Student: The target is a bacterial Homologous-pairing protein 2 winged helix domain-containing protein: MGGLPKELSRVFCSYNIESWQTVDFWDKVKLLKVVDSNVNYQSVYRLILRLVKDGYLTVDVAKSRYGQTTYTEAENLHDLRSQFCIESTSTLQELNLKKEEFESENKLLEEEVKALEDLKNQFPDIQFKIEQLRQTKIQDYELLKIKIRAISSLIDYLCT

The starting minibinder is: MSRRERSRRRQERALRVVQRIAERLSEGASPEEARRIRRRMFVIFLEIIQLLTEEERRERRRQ

Structure prediction before any mutation:
Amino acid sequence: MGGLPKELSRVFCSYNIESWQTVDFWDKVKLLKVVDSNVNYQSVYRLILRLVKDGYLTVDVAKSRYGQTTYTEAENLHDLRSQFCIESTSTLQELNLKKEEFESENKLLEEEVKALEDLKNQFPDIQFKIEQLRQTKIQDYELLKIKIRAISSLIDYLCT
Amino acid sequence: MSRRERSRRRQERALRVVQRIAERLSEGASPEEARRIRRRMFVIFLEIIQLLTEEERRERRRQ
Repeated sequence: MGGLPKELSRVFCSYNIESWQTVDFWDKVKLLKVVDSNVNYQSVYRLILRLVKDGYLTVDVAKSRYGQTTYTEAENLHDLRSQFCIESTSTLQELNLKKEEFESENKLLEEEVKALEDLKNQFPDIQFKIEQLRQTKIQDYELLKIKIRAISSLIDYLCT
Repeated sequence: MSRRERSRRRQERALRVVQRIAERLSEGASPEEARRIRRRMFVIFLEIIQLLTEEERRERRRQ
């Protein structure tokens, strides 16, 4: 299996790698829910080192503010990306940012539903109106779940 | 106690409840996330105030 590790291929299709620390790779692996449940921070670090050895990543001369090592894609990774990915990296990055926005909003909606339940119990004379509002928030929550599923499917398709 | 003062007290209670919830949700949150939570909870507070006001009007019309 020459070329890019499967675990990171979706990351490389979605992003240009410029001055990334290991944690940046790990955060994107978690965001994209790439590959199997055995992927962890240490395994990502080992894959980065393999890609440096194989010439797909370079170690930056200037380090981060706190002296952490950073990595930038080499020219041969850039060339390889154009062969594997059917969509531009900037488009995939925009889709992943939108997915992150949807997920953040969905978490907040869940908390608002809990807050409205508490308020419903504290104001019984308007409890049915509060429940109507709570049900609207639940509908918004469920709609966002569908959008997250759809955008995830689109990202997956574009990375094949 | 007057109708007007009872209404004010109920609105103050709603504010206190919403503030307590916002504080609980903001525990451990970044300053930016805490601001977002407070803004969203303030919108909920205004919706509750509207509902309380509508119910008070409804009670008046029934007398």

Where do they meet?

Tutor: Everything said here about structures and binding comes from computation, not measurement. The binder has 63 residues, so any residue numbered above 100 is the target's. Its two helices cover a mostly helical site, where hydrophobic L108, L119, F123, I126, I130 and L133 lie among acidic E105, E111, E112 and D125 and basic K129.

Student: V17 in helix 1 touches L119 and Q122, and L52 in helix 2 touches F123 and I126. Do V17P and L52R make the binder less effective?

Tutor: Yes, far less in the prediction, with no reliable placement. Proline probably disrupts the helix, and arginine may suit those hydrophobic neighbours poorly.

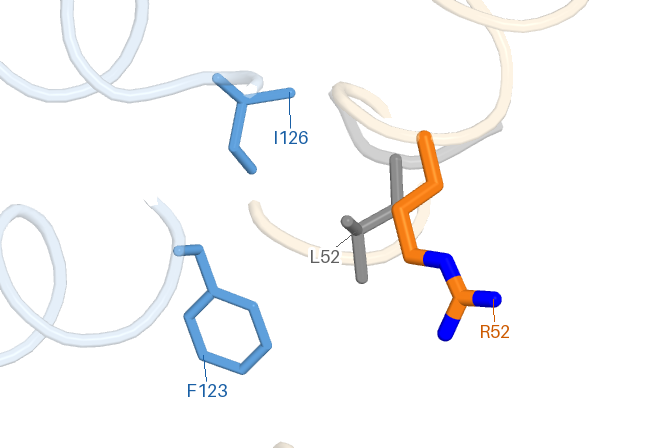
L52R is overlaid on the starting pose near F123 and I126, with the old side chain gray, the new orange and target residues blue. Each close-up shows one of several predicted models, with close polar atoms joined by dashes; some don't hold up in repeat predictions, and the text doesn't count them.

Student: V18 touches L119, while R40 rests on L108 and forms salt bridges with E105 and E112. Would V18Y with R40Y bind any differently?

Tutor: Yes, predicted binding is far weaker, and the pose is uncertain. Losing arginine's charge could explain it, as could crowding at 18.

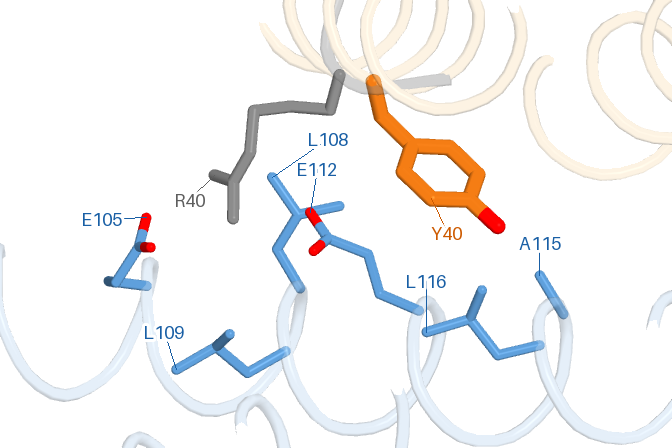
R40Y is overlaid on the starting pose near E105, L108 and E112.

Student: In helix 1, R10 pairs with D125 and L25 touches E111. Would R10Y with L25R improve our hit?

Tutor: No, it's a large predicted setback, without a dependable pose. Tyrosine cannot keep the salt bridge, but either change could be responsible.

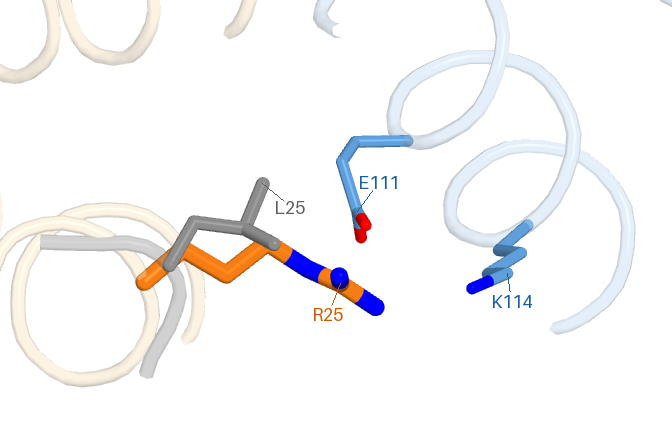
L25R is overlaid on the starting pose beside E111 and K114.

Student: L51 in helix 2 lies against K129 and I130. Does L51A, with L25Q beside E111, make the binder less effective?

Tutor: No, it's predicted to be more effective, and this mutant becomes the baseline. Q25 hydrogen-bonds to E111's backbone, and A51 touches I126 and K129. Elsewhere I21 reaches L119, I44 reaches L116, and R24 pairs with D118. The smaller alanine may let the helices settle closer, though the credit can't be divided.

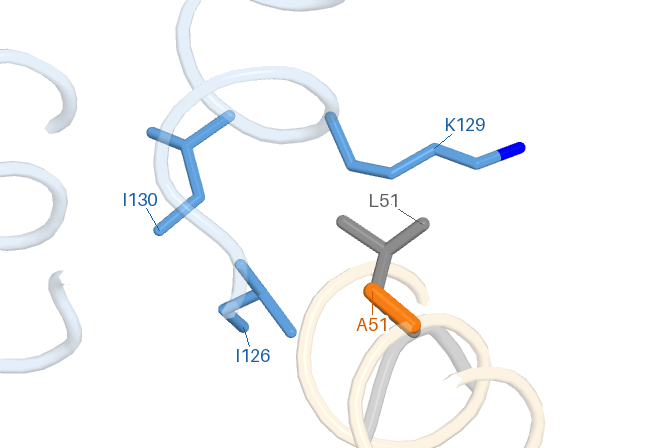
L51A is shown with I126, K129 and I130.

Student: R13 touches F123 and hydrogen-bonds to Q122's backbone, and E54 pairs with K129. Would R13I with E54D alter binding?

Tutor: Yes, it's modelled as far weaker, with no convincing pose. Isoleucine's side chain cannot donate that hydrogen bond, and aspartate may fall short of K129.

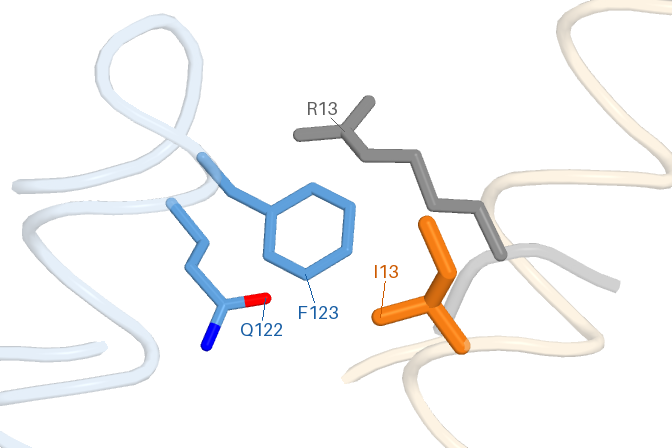
R13I is shown with Q122 and F123.

Student: R20 only grazes Q122. Would R20E, with R13M beside Q122 and F123, improve on the baseline?

Tutor: No, it's a predicted setback. M13 hardly reaches either neighbour, E20 has no lasting contact, and E54 loses its salt bridge. This again suggests that R13's hydrogen bond matters.

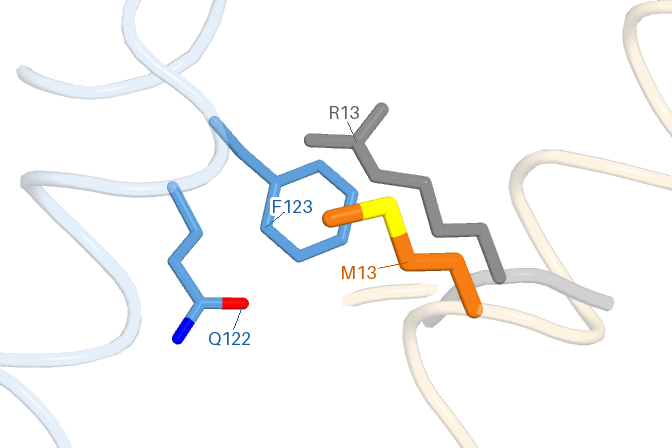
R13M is shown with Q122 and F123.

Student: Q25 bonds to E111's backbone, while I49 in helix 2 has no consistent target contact. Do Q25L and I49L make the binder less effective?

Tutor: Yes, far less, by prediction. L25 touches E111 without the hydrogen bond, and L49 remains uninvolved. Leucine may suit position 25 poorly, but the contacts don't explain so large a drop.

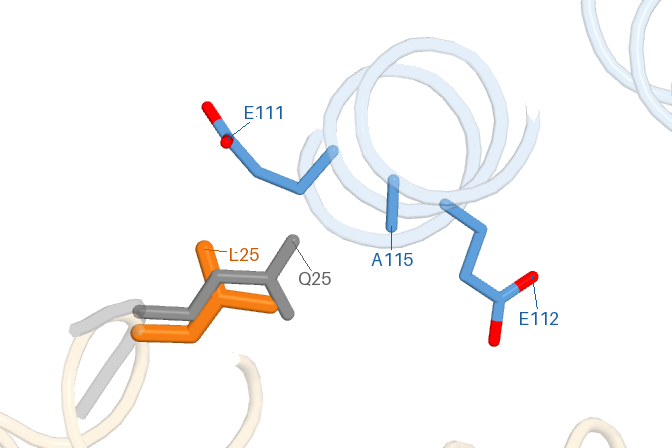
Q25L is shown with E111, E112 and A115.

Student: A51 sits against I126 and K129. Would A51V, again with Q25L beside E111, bind differently?

Tutor: Yes, far more weakly in the model, with no trustworthy pose. Q25L is a shared suspect, although branched valine may also crowd the interface and favors helices less than alanine.

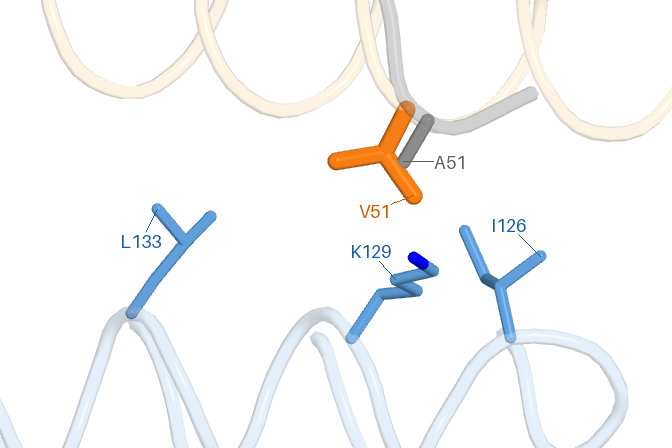
A51V is shown with I126, K129 and L133.

Student: R10 pairs with D125, and L52 now touches I126. Would R10K with L52H be an improvement?

Tutor: No, a computed setback. K10 scarcely reaches D125. H52 still touches I126, but I48, E54 and E55 lose contacts. Lysine's shorter reach and histidine's polarity may both contribute.

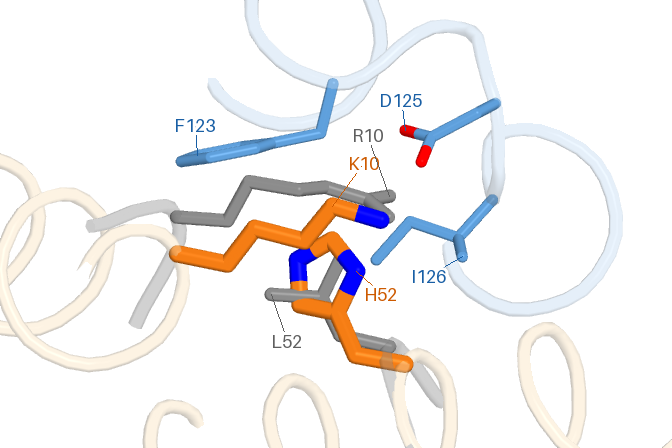
L52H and R10K are shown with F123, D125 and I126.

Student: In helix 2, E33 has no regular partner, E47 touches L133 and I48 touches I130. Do E33R, E47F and I48L make the binder less effective?

Tutor: No, more effective by prediction, so all three join the baseline. F47 covers K129, I130 and L133, L48 spans L119 and I130, and R33 brushes K107, L108 and E111. Fuller hydrophobic packing is a plausible reason, though no change is isolated.

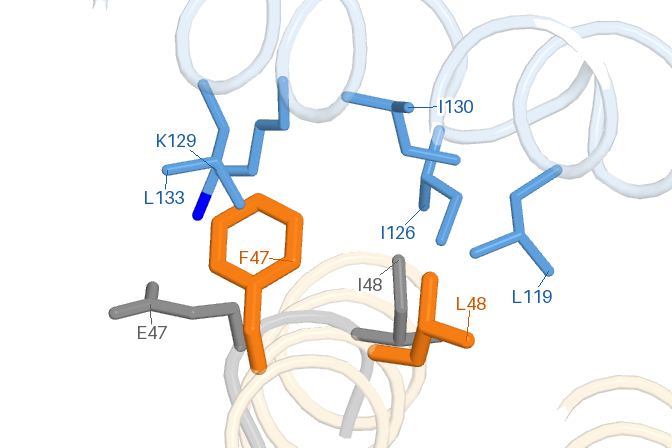
I48L and E47F are shown with L119, I126, K129, I130 and L133.

Student: Q25 now both bonds to and rests on E111, and L52 touches I126. Would Q25M with L52F bind differently?

Tutor: Yes, predicted binding is stronger, and both are kept. F52 touches F123 as well as I126, and R33 gains a hydrogen bond to S104. M25 lies against E111 without a hydrogen bond, so that bond seems dispensable here. Aromatic packing on the target's loop may help.

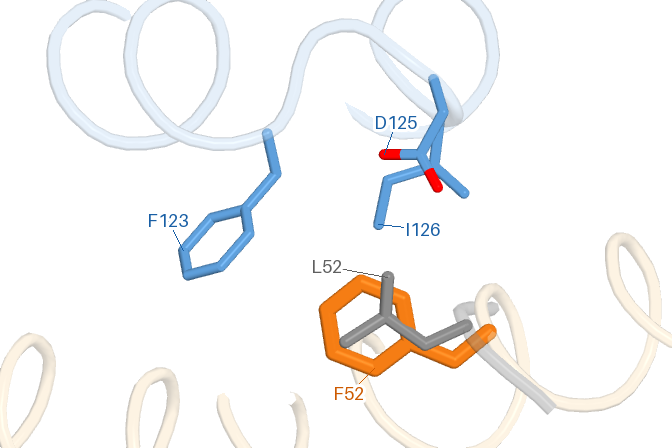
L52F is shown with F123, D125 and I126.

Student: R36 hydrogen-bonds to S104 and pairs with E105, and M25 touches E111. Would M25Q with R36E improve our hit?

Tutor: No, it's a large predicted setback, with no settled pose. Glutamine was tolerated at 25 earlier, so repulsion between E36 and E105 is the likelier cause.

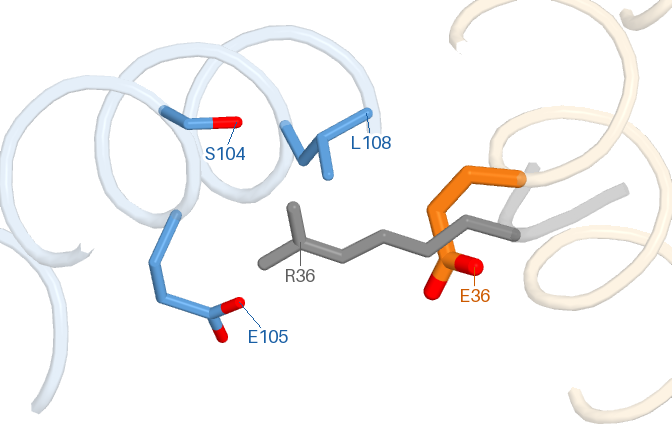
R36E is shown with S104, E105 and L108.

Student: A14 touches F123, R40 bridges E105 and E112, and E55 touches I126. Do A14P, R40S and E55F make the binder less effective?

Tutor: Yes, far less in the prediction, which cannot place it reliably. Proline may distort helix 1 and serine cannot form salt bridges, while F55's part is unclear.

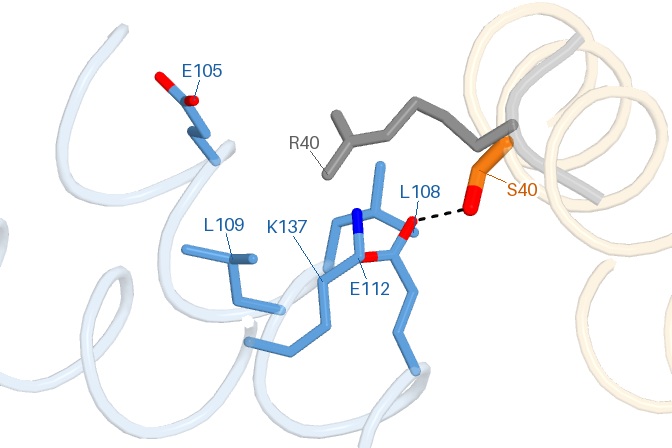
R40S is shown with E105, L108, L109, E112 and K137.

Student: V17 touches Q122, and A51 touches I126 and K129. Would V17L with A51L alter binding?

Tutor: Yes, it's expected to be far weaker. Both leucines keep those neighbours and L17 adds F123, but the binder shifts, F47 loses I130 and E54 loses its salt bridge. The extra bulk probably displaces the helices.

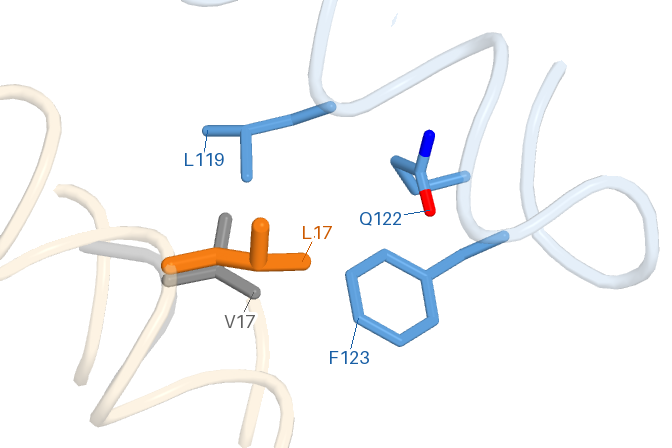
V17L is shown with L119, Q122 and F123.

Student: R10 pairs with D125, and L48 touches L119 and I130. Would R10Y with L48I improve on the baseline?

Tutor: No, it's a lateral move in the predictions, so the baseline stays. Y10 touches F123 and hydrogen-bonds to D125, I48 trades I130 for I126, and F52 loses its loop contacts. Gains and losses may cancel. Tolerance of tyrosine here also casts suspicion on L25R in the earlier pairing.

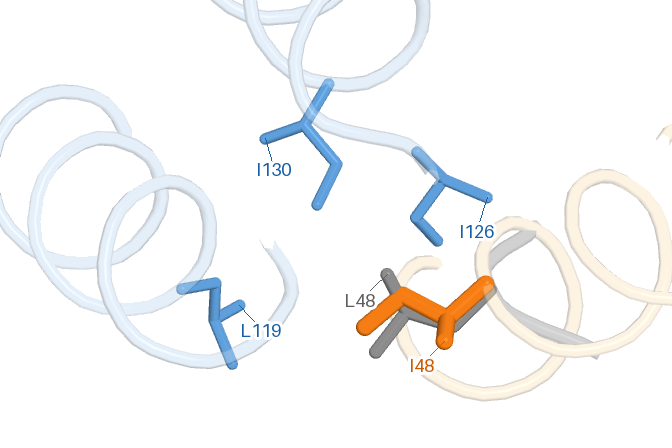
L48I is shown with L119, I126 and I130.

Student: F47 covers K129, I130 and L133, and A51 touches I126 and K129. Do F47Q and A51L make the binder less effective?

Tutor: Yes, less effective as modelled. Q47 retains only L133, and L51 keeps alanine's neighbours. E54's salt bridge disappears, as in the other A51L mutant. Reduced packing at 47 and crowding at 51 may both matter.

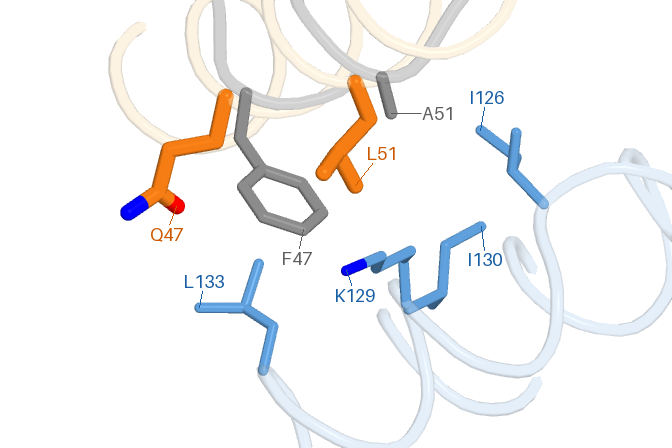
A51L and F47Q are shown with I126, K129, I130 and L133.

Student: Which design comes out best?

Tutor: The one carrying L25M, E33R, E47F, I48L, L51A and L52F, predicted to bind far better than the start, with a confidently modelled interface: MSRRERSRRRQERALRVVQRIAERMSEGASPERARRIRRRMFVIFLFLIQAFTEEERRERRRQ

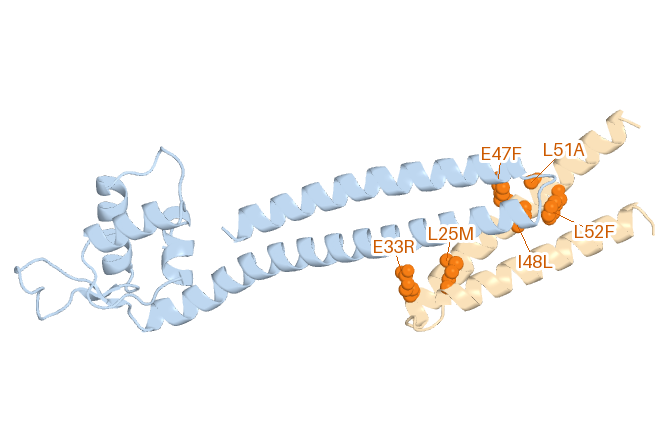
The final complex shows the target in pale blue and the binder in pale orange, with changed side chains as orange spheres.

Student: What does this target want from a binder?

Tutor: The predictions favor a hydrophobic face on helix 2, with F47, L48 and F52 covering L119, F123, I126, I130 and L133, and a small alanine at 51. Around it they favor R36 and R40 facing the target's glutamates, R13 at Q122's backbone and E54 beside K129. Position 10 appears to accept arginine or tyrosine, and 25 methionine or glutamine.

The changes come in groups, so individual preferences are inferences. With that caution, the predictions argue against prolines in helix 1, larger residues at 51, leucine or arginine at 25, polar replacements at 47 or 52, and losing the arginines at 13, 36 and 40.